# Designing a minibinder for an Actinomycetaceae histidine kinase

Target, a histidine kinase from Actinomycetaceae (possibly one domain): MSVSPSQTSPVTSTRLDRTLTDLHVDFRPSSTDDAVFTSLEQNAFYFWDLSHPDFFRIRAHWRGEAPDEDSRTELELVAAKINPVEFSPKLFIVPLADDEGYQLVAETTLIIADGVSDEQLTGFITRSVASIAEVLHALERQLPDMVTWDVDAPHEEDR

Starting binder: MDYEKLTPEEILEALFQQSLAIYDRMAAEGASDEDIQFEVRAFLQQVLRDNYNKANYKELKKQTFYAARRFRQEKFPNQ

Here is the predicted structure of the unmutated complex.
Amino acid sequence: MSVSPSQTSPVTSTRLDRTLTDLHVDFRPSSTDDAVFTSLEQNAFYFWDLSHPDFFRIRAHWRGEAPDEDSRTELELVAAKINPVEFSPKLFIVPLADDEGYQLVAETTLIIADGVSDEQLTGFITRSVASIAEVLHALERQLPDMVTWDVDAPHEEDR
Amino acid sequence: MDYEKLTPEEILEALFQQSLAIYDRMAAEGASDEDIQFEVRAFLQQVLRDNYNKANYKELKKQTFYAARRFRQEKFPNQ
Repeated sequence: MSVSPSQTSPVTSTRLDRTLTDLHVDFRPSSTDDAVFTSLEQNAFYFWDLSHPDFFRIRAHWRGEAPDEDSRTELELVAAKINPVEFSPKLFIVPLADDEGYQLVAETTLIIADGVSDEQLTGFITRSVASIAEVLHALERQLPDMVTWDVDAPHEEDR
Repeated sequence: MDYEKLTPEEILEALFQQSLAIYDRMAAEGASDEDIQFEVRAFLQQVLRDNYNKANYKELKKQTFYAARRFRQEKFPNQ
């Protein structure tokens, strides 16, 4: 395929694999969906999601947990105060999959229906990771009680 | 300490008392509030690292949250 500087191409799993490899992300295929990659980072478990043909989504599940309704409310209030940044991920709170309590997810979305250039794809990934990291570090500074473990402990998001 | 033999309440109390012991020692040595809070968090993280493959790990993780919160609310209530 011949690509000019502004030409777009489909975002395939192979293309995403190469892009993440070039960016030195330590990722693996999801065990449940061939169109999804995962990676474990210091502050979050990341999903790199191509399961919808029109959207590439990066979803980071923050390592912090809110074990009850009062702490969920606290998490909501803190998250609302740090949302407005230049490139802000969507923040939402979900129940933990196999336990009582709640977890915050930070999500960014790129429209890929007509493809994207290499610059658009790399730029989206790098801005997304930087913005998500900034938000999650701010959460950890304001809510340290929700993060009493580190990334070396097992975290079973997709297993 | 063998947390698997403790109830959730006993885990919370043990973690909280150990956090207070860290505070008392470091405050007597003139450590800053920031350094004390860092060391208590490091202690709780180490408890989880040492016990990650135990059957009660999820319960232990919850009790580290409650212990950390109770400690901060008692010793650093304006933070």

Every structure and outcome here is a computer prediction, with nothing measured in a laboratory.

## Helices 2 and 3 and their connecting loop

Problem: Suppose the starting binder carries Q45R+R49Q+F65H+A68F. Is it predicted to bind more poorly?

Solution: No, far better, and it becomes the current lead. The binder shifts, trading salt bridges from its R49 and R69 for others from R41 and R45. Its H65 hydrogen-bonds to target T148, which phenylalanine's side chain cannot do, and F68 covers target V147 and T148, where alanine met only D145. Both plausibly help, but no mutation is isolated.

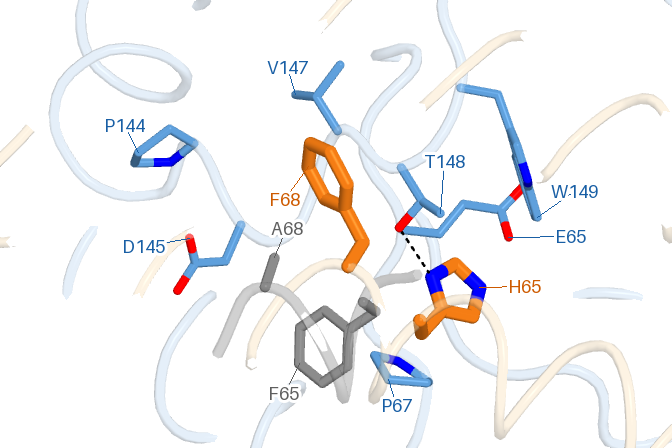
F65H+A68F near target E65, P67 and V147–W149, with old side chains gray, new ones orange and target residues blue. These views use one predicted model apiece and draw its polar contacts as dashes; the discussion ignores those that don't recur across predictions.

Problem: Does Y52K hurt predicted binding?

Solution: No, it helps, and this variant becomes the current lead. Neither residue at this loop position makes steady contact, and the salt bridge from binder R41 to target D150 disappears, so contacts do not explain the gain. Added positive charge may suit the acidic site.

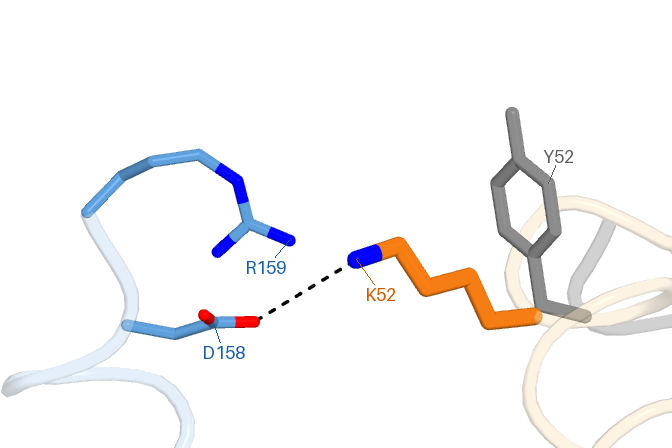
Y52K with target D158 and R159.

## Helix 3 and the target's acidic loops

Problem: Is it true that K61F+T64Y+H65F leaves predicted binding unaffected?

Solution: No, it drops sharply, and the current lead stays. Binder position 61 loses salt bridges to target E65 and E100, and position 65 loses hydrogen bonds to target E65 and T148. The binder shifts, and its Y64 hydrogen-bonds to the backbone of target V147. That bond and new aromatic packing apparently cannot replace the lost polar contacts.

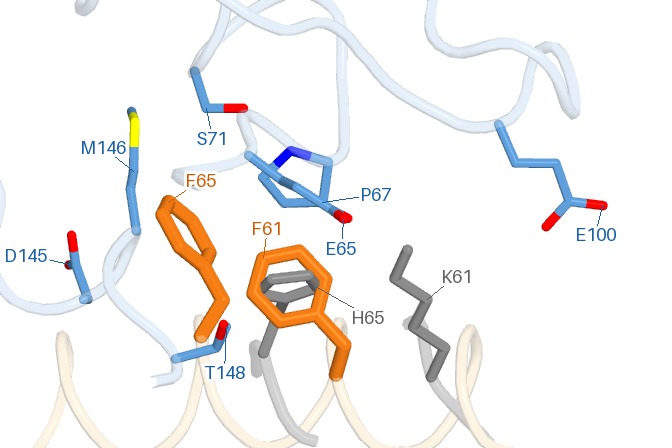
H65F+K61F near target E65, P67, E100 and T148.

Problem: Does the Y57F variant enhance predicted binding?

Solution: No, it reduces binding and is dropped. Binder Y57 only grazes target E100, while F57 makes no steady contact. The hydroxyl may suit this polar edge, though so faint a contact explains little.

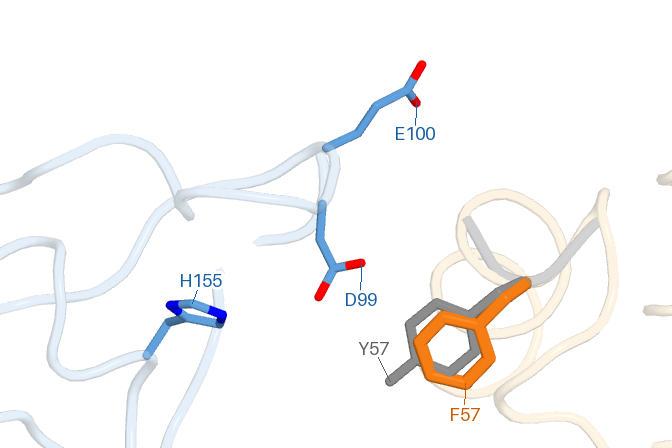
Y57F with target D99, E100 and H155.

Problem: Suppose Q49N+K61R+R69K is present. Is weaker binding expected?

Solution: No, stronger, and all three mutations enter the current lead. Binder R61 keeps the salt bridge to target E65 and pairs with D99 instead of E100, which binder K62 takes up. Binder position 49 still lacks steady contact, and 69 still rests on target D145. Arginine's broad charged tip may fit the acidic cluster better, though its share is not isolated.

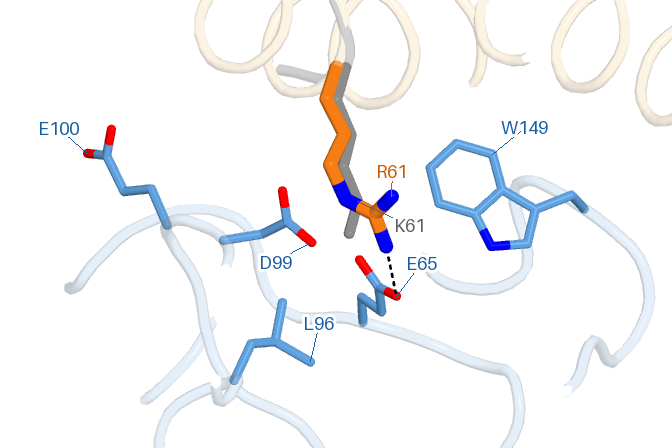
K61R near target E65, D99, E100 and W149.

Problem: Does R61K+F68A+K69R hurt predicted binding?

Solution: Yes, severely. The variant has no reliable placement and is discarded. Binder K61 and R69 both worked in earlier leads, so suspicion falls on F68A, which removes the ring lying across target D145, V147 and T148.

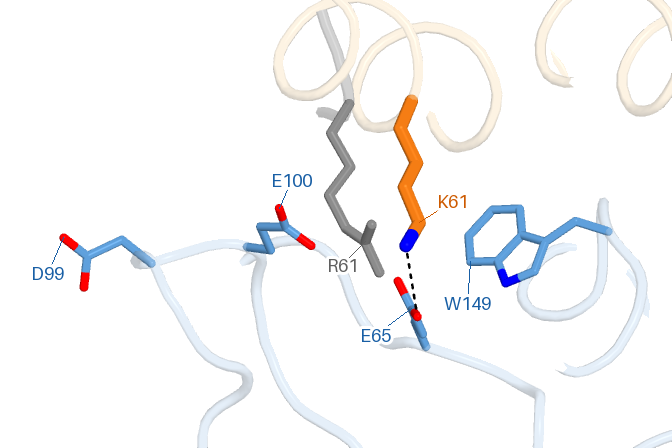
R61K near target E65, D99, E100 and W149.

Problem: Is it true that F38K+H65A+F68R leaves predicted binding unaffected?

Solution: No, it falls steeply, leaving no dependable complex, so the current lead stays. The mutations remove the binder rings that meet target D150, P67, W149 and V147, along with the hydrogen bonds of binder H65. Extra positive charge seems a poor substitute for that fit.

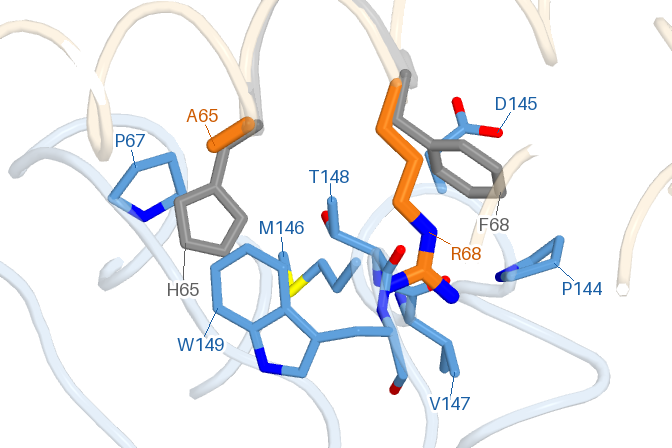
H65A+F68R, overlaid on the current lead's pose, near target P67 and D145–W149.

## The surface around target T148 and W149

Problem: Does the L48N variant enhance predicted binding?

Solution: No, it greatly reduces binding and is rejected. Binder L48 lies against target W149, and with asparagine the binder finds no convincing position. A smaller, polar side chain probably cannot supply the hydrophobic contact that the tryptophan favors.

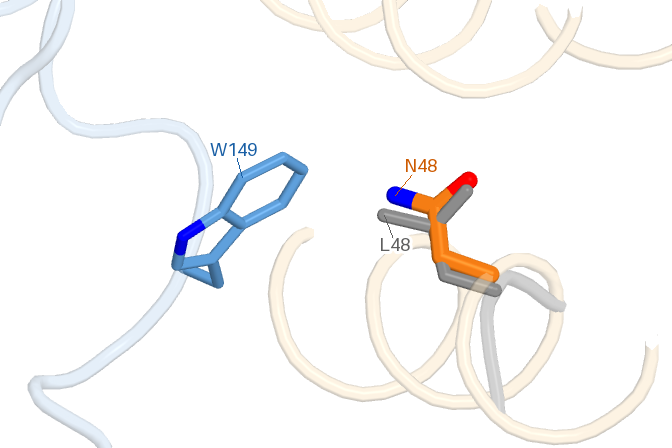
L48N, overlaid on the current lead's pose, beside target W149.

Problem: Suppose F38A+R41V+L44M is present. Is the binder predicted to be poorer?

Solution: Yes, much poorer, so the current lead stays. Binder A38 loses target D150, and M44 only brushes target T148. Binder V41 lacks arginine's hydrogen bond to the backbone of target V147 and its contact with W149. New salt bridges from binder R45 and K52 apparently cannot offset this looser packing and the weakened polar contacts of helix 3.

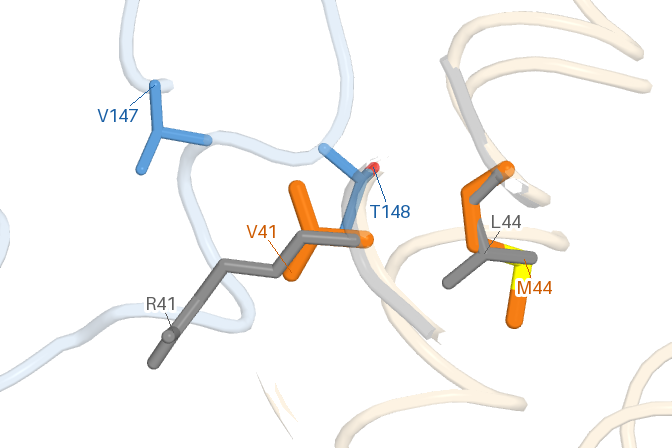
R41V+L44M near target V147 and T148, with the earlier binder overlaid on the new pose.

Problem: Does R61H hurt predicted binding?

Solution: Yes, greatly, and R61 is retained. Binder H61 hydrogen-bonds to target E65, but the salt bridges to target E65 and D99 and the packing on W149 are gone. Histidine is shorter and mostly neutral, suggesting that this position needs reach and positive charge.

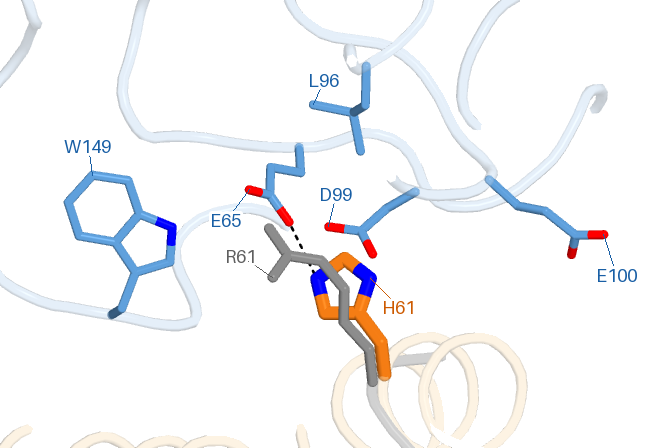
R61H near target E65, D99, E100 and W149.

Problem: Is it true that R45Q+R61K+F68A leaves predicted binding unaffected?

Solution: No, it plunges, with no trustworthy placement, and the current lead stays. The variant replaces two binder arginines that lie against target W149 and removes the ring over target V147 and T148. It shares R61K+F68A with an earlier setback, so R45Q need not be responsible.

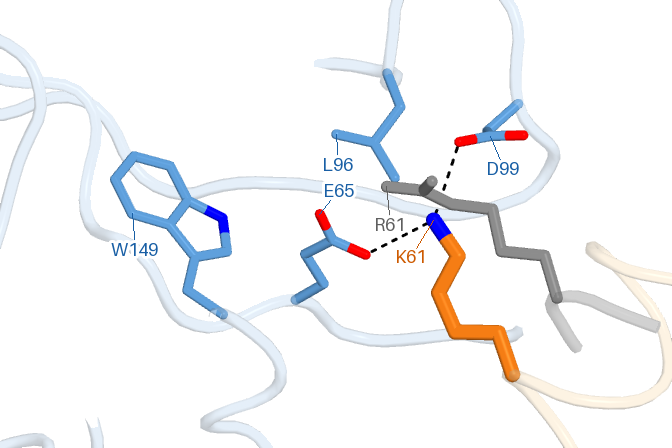
R61K near target E65, L96, D99 and W149.

Problem: Does the L44Q+R45Q+R61Q+Q73R variant enhance predicted binding?

Solution: No, binding is far weaker and the binder's position uncertain, so it is discarded. Glutamines replace the leucine on target T148 and two arginines on target W149, removing the charge that pairs with target E65 and D99. Binder Q73 only skims target D145, so the other mutations are likelier causes.

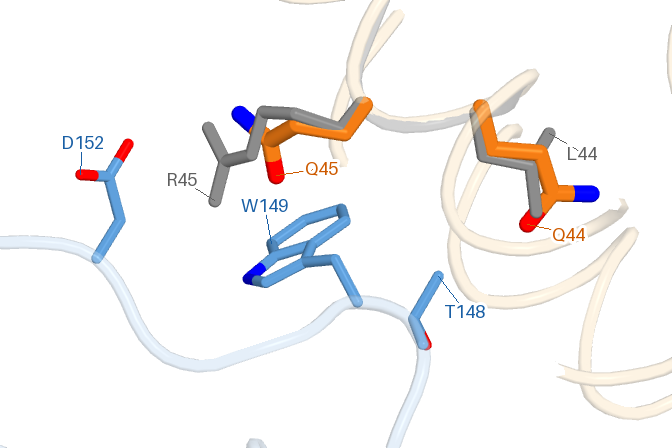
R45Q+L44Q, overlaid on the current lead's pose, near target T148, W149 and D152.

## Both helices and the region around target D145

Problem: Suppose R41V+K62N+F68L+K69R is present. Is poorer binding predicted?

Solution: Yes, far poorer, with no credible docking, and the current lead stays. Valine cannot form binder R41's hydrogen bond to target V147, asparagine lacks binder K62's charge for target E100, and leucine offers less surface than binder F68. Any of these could contribute.

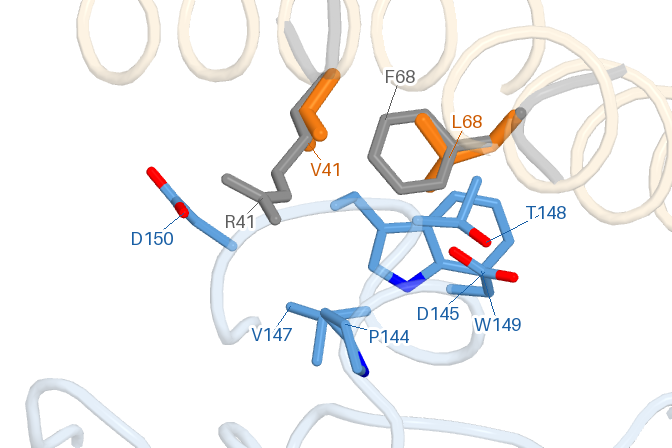
R41V+F68L, overlaid on the current lead's pose, near target D145 and V147–D150.

Problem: Does L44Y+R45L+L48F+K69I hurt predicted binding?

Solution: Yes, heavily. The variant has no reliable fit and is dropped. Larger rings replace the binder leucines on target T148 and W149, perhaps crowding them, while two positive charges vanish, one beside target D145. Hydrophobic bulk alone does not seem sufficient.

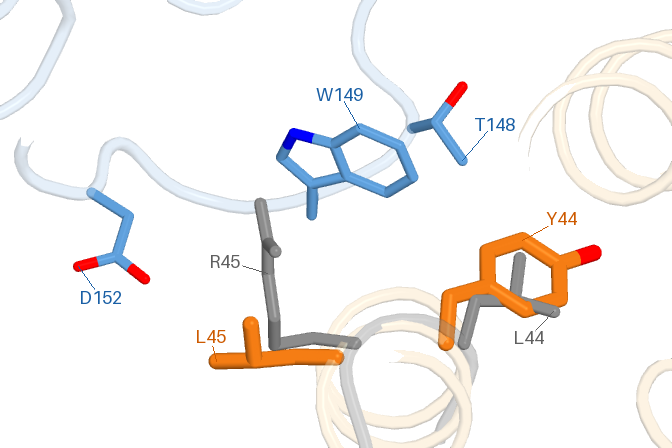
R45L+L44Y, overlaid on the current lead's pose, near target T148, W149 and D152.

Problem: Is it true that R45A+K52R+Y57N+F68W leaves predicted binding unaffected?

Solution: No, it drops sharply, with no clear placement, and the current lead stays. Alanine removes most of the binder side chain lying on target W149, and tryptophan may be too large against target V147 and T148. Binder Y57 is also lost, and its replacement alone was costly earlier, so the cause is unresolved.

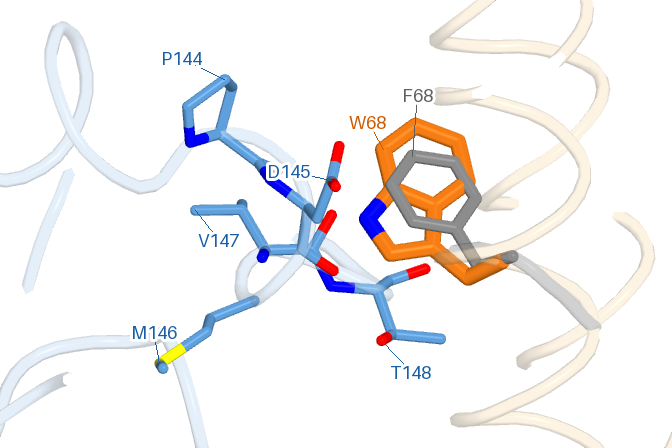
F68W, overlaid on the current lead's pose, near target P144–T148.

Problem: Does the K58N+K62Y+K69Y+R72E variant enhance predicted binding?

Solution: No, it strongly reduces binding and is rejected. The binder docks differently, with Y62 against target R63, E65 and W149, and Y69 against target F47 and H61. Its positions 62 and 72 lose salt bridges to target E100 and D145. Removing four positive charges and adding a negative one probably disfavors the original acidic site.

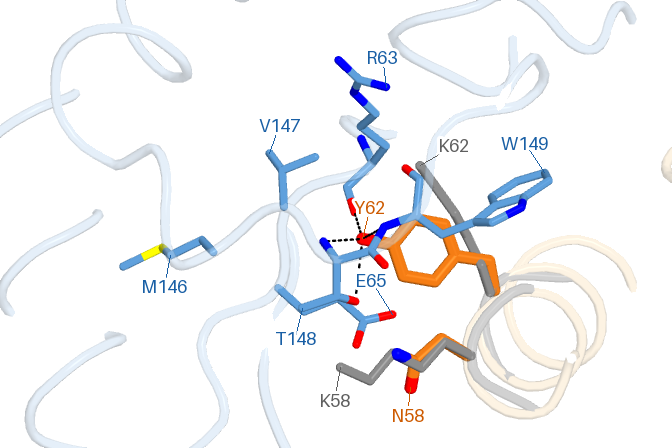
K62Y+K58N near target R63, E65, T148 and W149, with the earlier binder overlaid on the new pose.

Problem: Suppose R72A is present. Is the binder expected to be poorer?

Solution: Yes, far poorer, with no dependable placement, so R72 stays. This binder arginine rests on target P144 and forms a salt bridge with target D145. Alanine can do neither, suggesting that R72 anchors this end of helix 3.

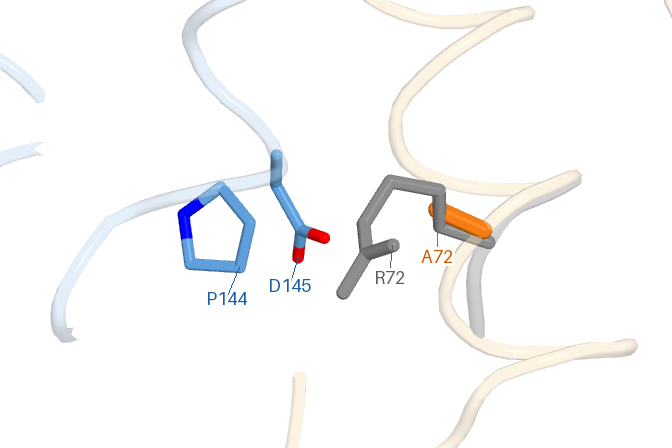
R72A, overlaid on the current lead's pose, beside target P144 and D145.

## What the target favors

The best design carries Q45R+R49N+Y52K+K61R+F65H+A68F+R69K. It has a confidently modelled interface and is predicted to bind far better than the starting binder.

Final binder: MDYEKLTPEEILEALFQQSLAIYDRMAAEGASDEDIQFEVRAFLRQVLNDNKNKANYKELRKQTHYAFKRFRQEKFPNQ

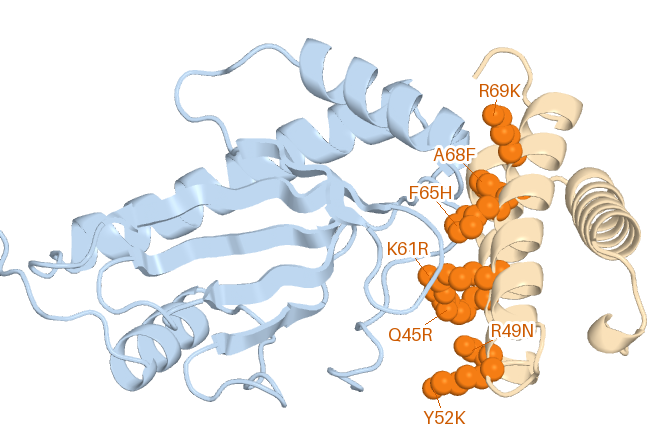
The final complex, with the target pale blue, the binder pale orange and side chains that differ from the start as orange spheres.

The predictions favor close packing around target V147, T148 and W149, flanked by positive charges facing the target's acidic residues. Single mutations give the clearest evidence: hydrophobic L48 against target W149, long, positive R61 for target E65 and D99, and R72 for target D145. They also favor binder K52 and Y57, for less clear reasons.

Combined mutations suggest keeping binder H65 for hydrogen bonds to target E65 and T148, F68 as a ring over target V147 and T148, and R41 for the backbone of target V147. Binder F38, L44, R45, K62 and K69 add contacts whose separate value is uncertain, and binder Y66, never varied, hydrogen-bonds to target D68.

The predictions disfavor making the packing residues small or polar, exchanging polar contacts for hydrophobic bulk, and stripping positive charge from binder positions 61 and 72.